The surface that this nanobody covers on the cytidyltransferase-like domain-containing protein consists of a largely hydrophobic strand, the helices around it and the proline-containing loop that follows it. Every structure and binding outcome described here is a computational prediction, not a measurement.

Target sequence: MKLVYSYYVLDIVHKGHLLMMKNAKAIAGDDGKLIVGILTDEAVMEKKEKPILSFEERIELASAIKYVDVAVAQETYSPLPNVKRIKPDILMESTSHDEEAIEKAREYMDSINGKVVVLPYFPSQSSKEIKNSIKERS

Starting binder sequence: EVQLVESGGGVVQPGGSLRLSCAASGFTISDYFMYWYRQAAGIERELIATISTRGSTVYVDSVKGRFTISRDNSENTMYLQMNSLRAEDTGLYYCARLQRRGRIKPYWGQGTLVTVSS

The predicted pose of the binder on its target:
Amino acid sequence: MKLVYSYYVLDIVHKGHLLMMKNAKAIAGDDGKLIVGILTDEAVMEKKEKPILSFEERIELASAIKYVDVAVAQETYSPLPNVKRIKPDILMESTSHDEEAIEKAREYMDSINGKVVVLPYFPSQSSKEIKNSIKERS
Amino acid sequence: EVQLVESGGGVVQPGGSLRLSCAASGFTISDYFMYWYRQAAGIERELIATISTRGSTVYVDSVKGRFTISRDNSENTMYLQMNSLRAEDTGLYYCARLQRRGRIKPYWGQGTLVTVSS
Repeated sequence: MKLVYSYYVLDIVHKGHLLMMKNAKAIAGDDGKLIVGILTDEAVMEKKEKPILSFEERIELASAIKYVDVAVAQETYSPLPNVKRIKPDILMESTSHDEEAIEKAREYMDSINGKVVVLPYFPSQSSKEIKNSIKERS
Repeated sequence: EVQLVESGGGVVQPGGSLRLSCAASGFTISDYFMYWYRQAAGIERELIATISTRGSTVYVDSVKGRFTISRDNSENTMYLQMNSLRAEDTGLYYCARLQRRGRIKPYWGQGTLVTVSS
């Protein structure tokens, strides 16, 4: 069974998160599992402001998304404590994450014969401007 | 100036094979994560495969075992070997490179069309 781990705050913006989760589930496949870590308020506040939605709301939203097999708390900003516990086959990373943090994660994943997949962040999906990006399609 | 040019698309019957090429200029292909995406009509682009700077490959499950991503650093070119093609593989195939820092936005090629006719 292939395990894929990805992690999010999942506060306001949903389309970029959905595309990342869709790609992560496509890598896991029908017989695999996508585990999604949702950062607790404390985890987010290591680097950012407190989320608008409560942790309980954010993890409930994640659990409702059809691509997500399991939603779990991520209690630190770094995914590494959860990754060390779960030992996934694939860790999903985003180009919006710090390069040094991605390299540290890659070092750990290499040590357990896992892989890291880095996918693009889509800034046009982070605000009201998502609706403006629809104009490109016509 | 970064450019990516896809080629090798065409019309094939189910079960056939095609080899796509992604010729890169303006950067060294092995310094970046490289990607293949495809887009069927009416659907957003979907990830197919990726190759890391270290040469590690990951595939979405639907193509695993049928498609192989590779690169030739001396030709600064990435490839997608597609075997056992199916009708659902029909689409426009793009290669992509991610910018390594700052505000991140993919560089895309123009795409090459693959049609698998039943």

Numbering is sequential along each chain and follows no antibody scheme. Initially, binder Phe33, Tyr35, Thr57 and Val58 meet the target strand from Lys115 to Leu119. Binder Arg54 forms salt bridges with target Glu103 and Asp110, framework residues rest against the helix bearing target Asn23 and Ala26, and CDR3 reaches target Pro120 and Pro123. Each variant is made from, and compared with, the working design, meaning the best design so far.

The F33W replacement is predicted to boost affinity for the target. In CDR1, Phe33 rests against target Val118, and Trp33 keeps that contact while also reaching target Arg106. The larger indole plausibly spans the gap between strand and helix. Binder Tyr37 also gains contact with target Phe122. Trp33 is carried forward.

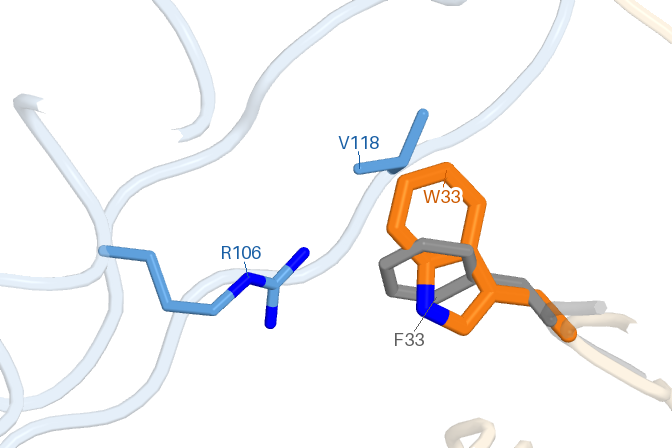
F33W beside target Arg106 and Val118, with the old side chain in gray, the new one in orange and target residues in blue. These views use one predicted model apiece and draw its polar contacts as dashes; the discussion ignores those that don't recur across predictions.

Together, Y35W and I104Y reduce predicted affinity and are dropped. Binder Tyr35 hydrogen-bonds to the backbone of target Val118 and lies against Val118 and Leu119. Trp35 touches target Leu119 and Pro120 but lacks that bond, while Tyr104 only grazes the target. The binder also loses contacts with target Phe122 and Ile90. The missing hydroxyl is a plausible cause, although the replacements are not separated here.

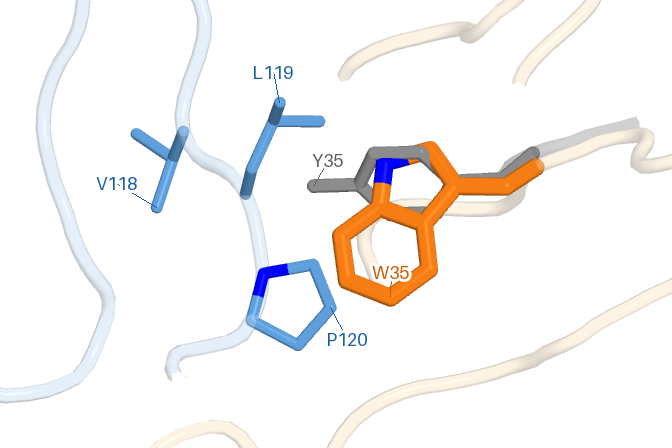
Y35W with target Val118, Leu119 and Pro120.

In the I104P variant, modelled recognition of the target is essentially unchanged. Ile104 in CDR3 has no steady partner, and proline merely brushes target Tyr121, so little appears to be gained or lost. The working design keeps isoleucine.

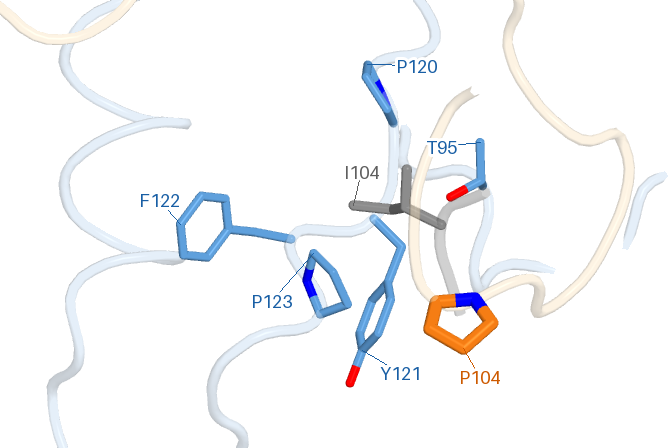
I104P near target Thr95 and the loop from Pro120 to Pro123.

For Y35L with I104L, the computed effect on binding is strongly unfavorable, and neither is kept. The binder cannot be placed reliably, so its new contacts are unknown. Leucine cannot reproduce the hydrogen bond from binder Tyr35 to target Val118, which again suggests, without isolating it, a need for tyrosine.

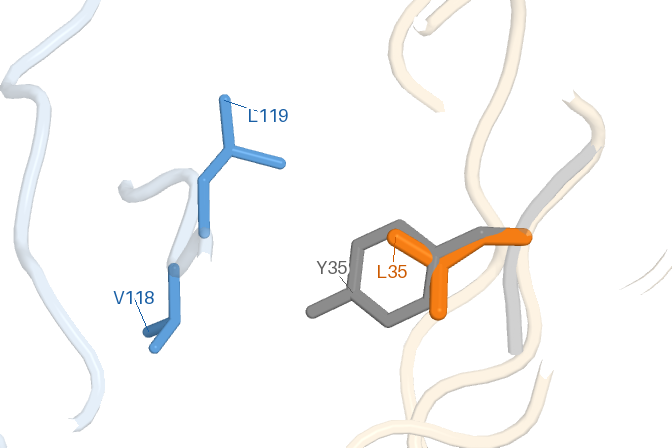
Y35L laid onto the working design's pose, with target Val118 and Leu119.

With G102S, binding is expected to stay level with the working design. Gly102 in CDR3 skims target Thr95 and Ser96, whereas Ser102 makes a backbone hydrogen bond with Thr95. Such a bond may do little more than replace one to water. Glycine stays.

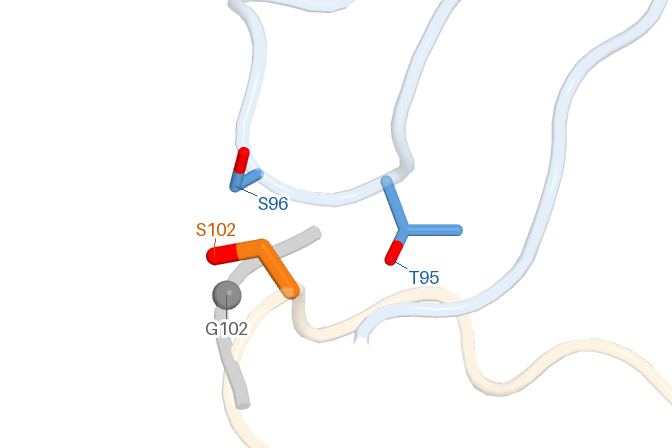
G102S with target Thr95 and Ser96.

Variant Y59M has a predicted affinity similar to that of the working design and is not adopted. Tyr59 in CDR2 makes only glancing contact with target Ile27, and methionine finds no lasting partner. Binder Tyr37 also parts from target Phe122, at no evident cost.

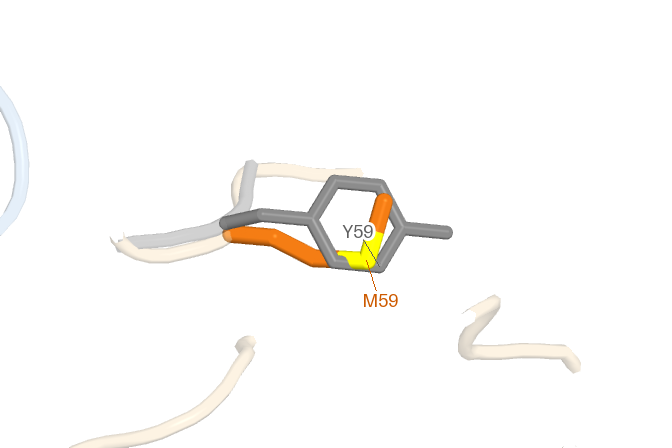
Y59M, with no target residue near enough to be drawn.

The P106M replacement boosts modelled affinity and joins the working design. Pro106 in CDR3 by now lies against target Phe122, while Met106 contacts target Pro120 and Pro123. A flexible nonpolar chain may fit these rings well enough to outweigh the contacts lost elsewhere, those of binder Tyr37 and Trp108 with target Phe122 and of binder Leu47 with target Ile27.

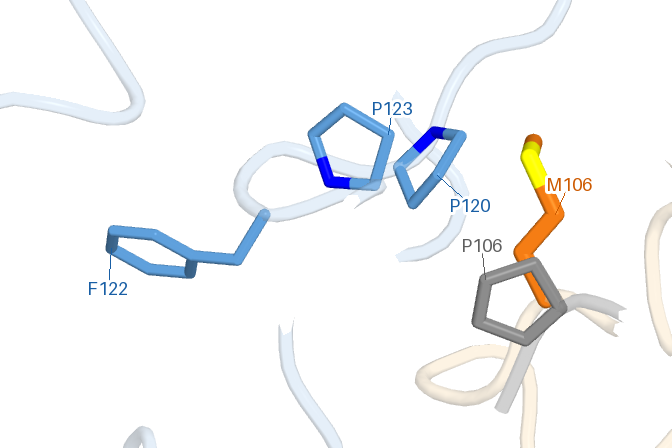
P106M with target Pro120, Phe122 and Pro123.

The V58I replacement sharply reduces predicted affinity and is discarded. Val58 in CDR2 nestles among target Ile27, Ile90, Lys115 and Val117. Isoleucine loses Ile90, while binder Trp33 and Thr50 lose target Val116 and Val117, respectively. The pocket seems to accommodate the extra carbon poorly, disturbing neighbors along the strand.

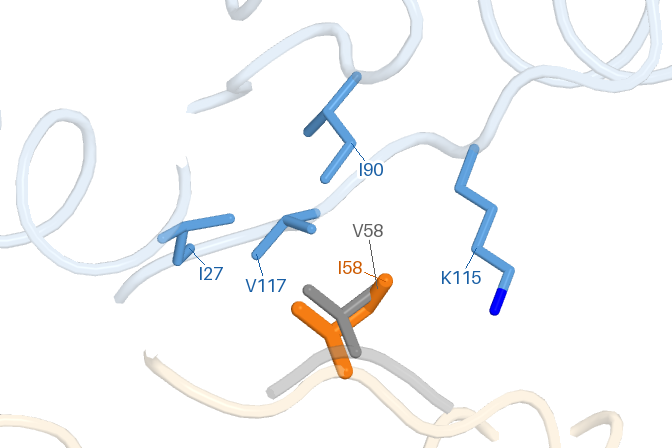
V58I among target Ile27, Ile90, Lys115 and Val117.

In the V58A variant, computed recognition of the target is far poorer. Of valine's partners, alanine retains only a faint touch on target Val117, and binder Trp33 and Thr50 lose the same strand contacts as before. Alanine probably leaves the pocket underfilled, so a smaller residue serves no better than a larger one. Val58 remains.

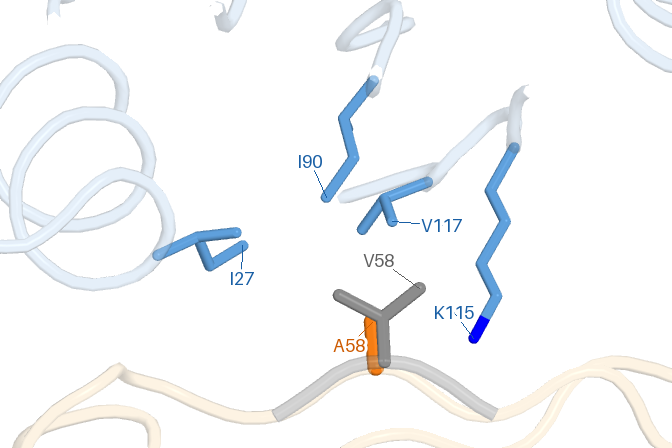
V58A among target Ile27, Ile90, Lys115 and Val117.

On its own, I104Y has a neutral predicted effect and is not retained. Binder Ile104 lightly touches target Pro120, whereas tyrosine settles against target Phe122 without apparent benefit. Although the working design has since changed, this points to Y35W as the likelier liability in the earlier pair.

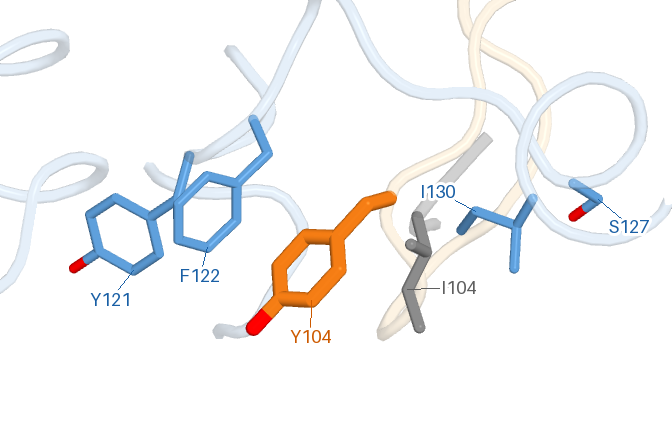
I104Y with target Tyr121, Phe122, Ser127 and Ile130.

With T57I and M106F combined, binding is expected to hold steady. Binder residue 57 keeps its backbone hydrogen bond with target Lys115, and Phe106 covers target Pro120 and Pro123 as methionine does, though binder Leu98 loses Pro120. The largely preserved contacts fit the outcome, and neither replacement is taken up.

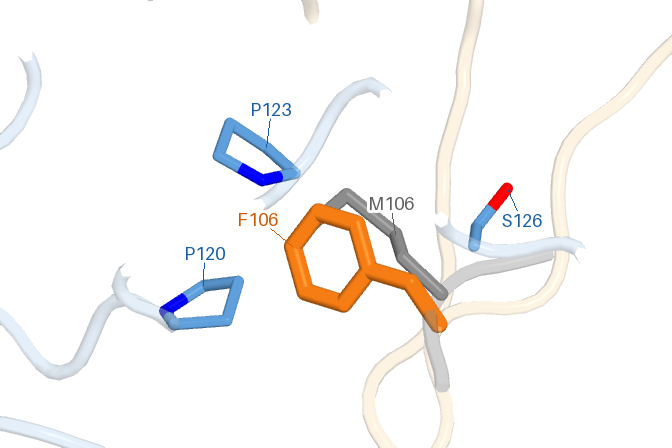
M106F with target Pro120, Pro123 and Ser126.

The variant carrying T53D and R103N has higher predicted affinity and becomes the working design. In CDR2, Thr53 scarcely reaches target Arg106, whereas the negatively charged Asp53 forms a salt bridge with it. In CDR3, Arg103 has no stable contact, but Asn103 hydrogen-bonds to target Ser126 and Ser127 and to the backbone of Ser127 and Lys128. Binder Ile104 gains backbone hydrogen bonds with target Ser127, and binder Arg101 pairs with target Glu99. Either replacement, or both, could account for the gain.

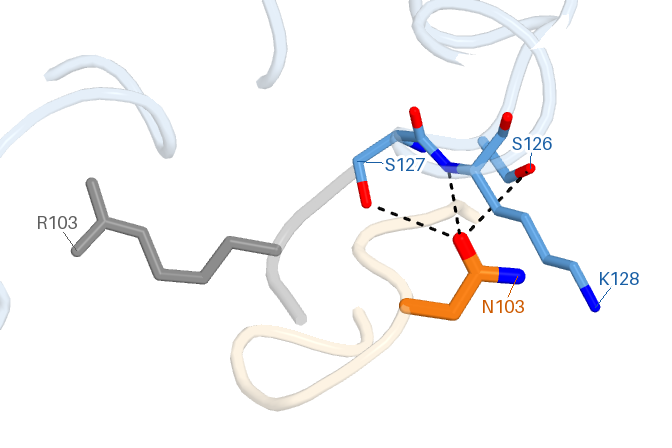
R103N with target Ser126, Ser127 and Lys128, the previous binder laid onto the new pose.

The S52N replacement is predicted to leave affinity much as it is. Serine and asparagine at this CDR2 position both sit at the fringe of target Arg106, and binder Leu47 loses contact with target Asn23 without clear consequence. Ser52 is kept.

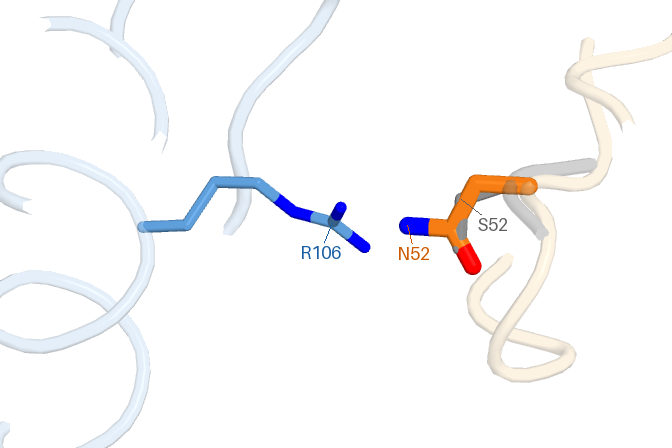
S52N beside target Arg106.

The paired replacements N103S and I104P are neutral for modelled affinity and are set aside. Ser103 loses the hydrogen bonds of Asn103, Pro104 stays against target Thr95 but no longer bonds to Ser127, and binder Lys105 leaves target Ser126. This polar network thus appears dispensable, hinting that the preceding gain owes more to Asp53 or to the removal of Arg103.

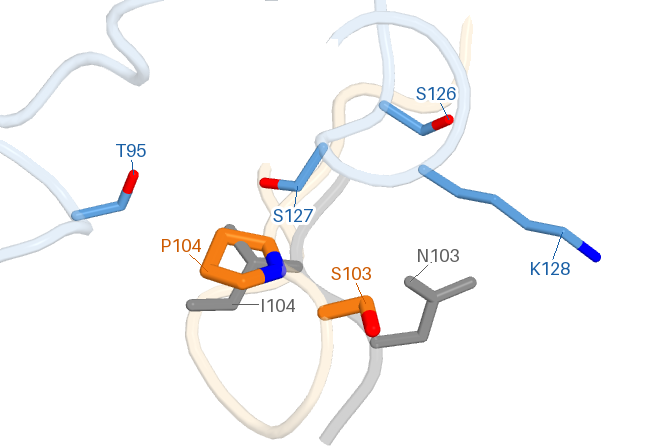
N103S and I104P with target Thr95, Ser126, Ser127 and Lys128.

In the variant with W33H and V58L, predicted recognition is far poorer, and both are rejected. Binder Trp33 spans target Arg106 and Val116 to Val118, whereas the smaller, more polar histidine only grazes Arg106. Leu58 keeps valine's partners except target Lys115. The binder shifts, bringing its Glu44 against target Lys15 but losing the Asp53 salt bridge and contacts with target Asn23 and Val117. Either replacement could be responsible.

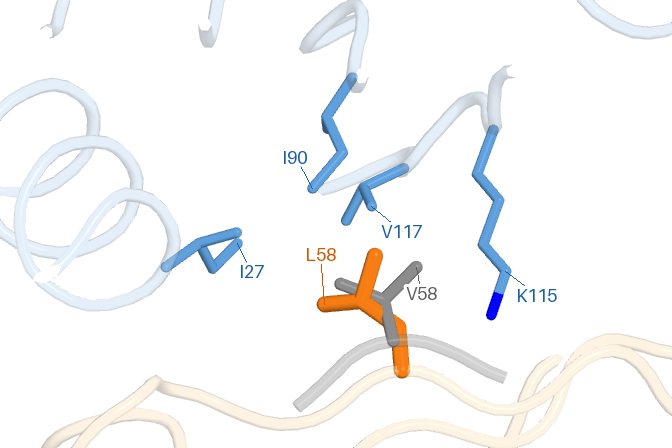
V58L among target Ile27, Ile90, Lys115 and Val117.

For Y59R, the computed effect on binding is neutral. Binder Tyr59 brushes target Lys2 and Ile27, and arginine brushes only Ile27. Binder Lys64 no longer sits near the like-charged target Lys2, but any relief seems too small to matter. Tyrosine stays.

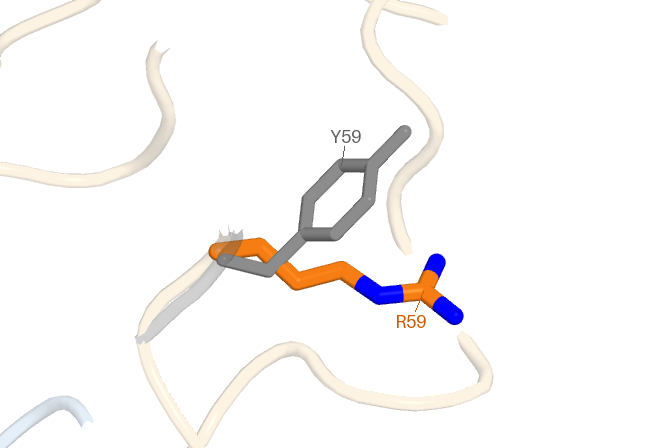
Y59R, with no target residue near enough to be drawn.

When I104P is made alone in the present working design, binding is expected to stay level. Proline preserves the contact with target Thr95 but has no backbone amide hydrogen, and the bonds from this position to target Ser127 disappear. Binder Asn103 also loses its bonds to target Ser126 and the adjoining backbone, again suggesting that this network adds little. Ile104 is retained.

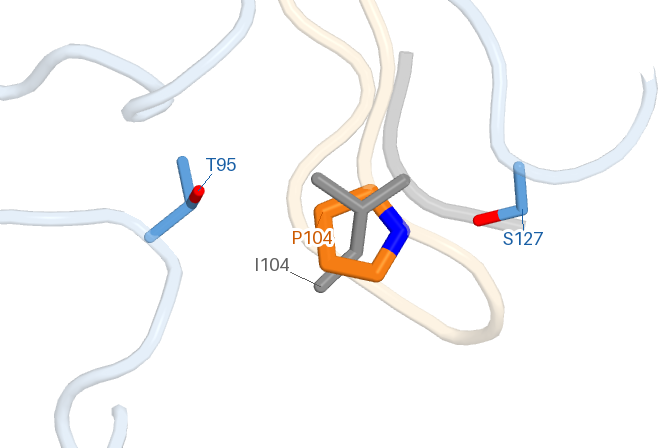
I104P with target Thr95 and Ser127.

The best design overall carries F33W, T53D, R103N and P106M. It is predicted to bind far better than the starting design, and its interface is modelled with confidence.

Final binder sequence: EVQLVESGGGVVQPGGSLRLSCAASGFTISDYWMYWYRQAAGIERELIATISDRGSTVYVDSVKGRFTISRDNSENTMYLQMNSLRAEDTGLYYCARLQRRGNIKMYWGQGTLVTVSS

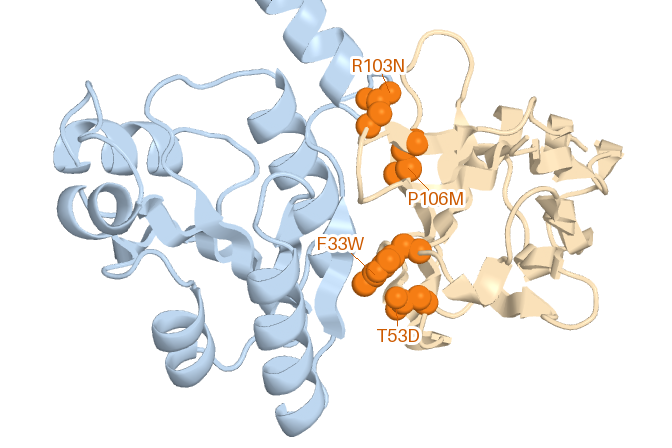
The final complex, with the target in pale blue, the binder in pale orange and side chains that differ from the start as orange spheres.

Taken together, the predictions favor a binder that fits closely along the target strand from Lys115 to Leu119. They favor a large aromatic, tryptophan, at binder position 33 to bridge that strand and target Arg106, tyrosine at 35 to bond with the strand's backbone, and valine at 58 to fill the pocket beside target Ile27 and Ile90. At binder position 106, a sizeable nonpolar side chain, methionine or apparently phenylalanine, suits target Pro120 and Pro123. Binder Asp53 and Arg54 complement the charges of target Arg106, Glu103 and Asp110, although the benefit of Asp53 is seen only together with R103N.

Binder positions 52, 59, 102 and 104 tolerate the single replacements tried, but none of these improves predicted binding, even when it adds a contact. The changes to avoid are a larger or smaller residue in place of Val58 and, on the evidence of paired replacements, the loss of Tyr35 or possibly a smaller ring at position 33.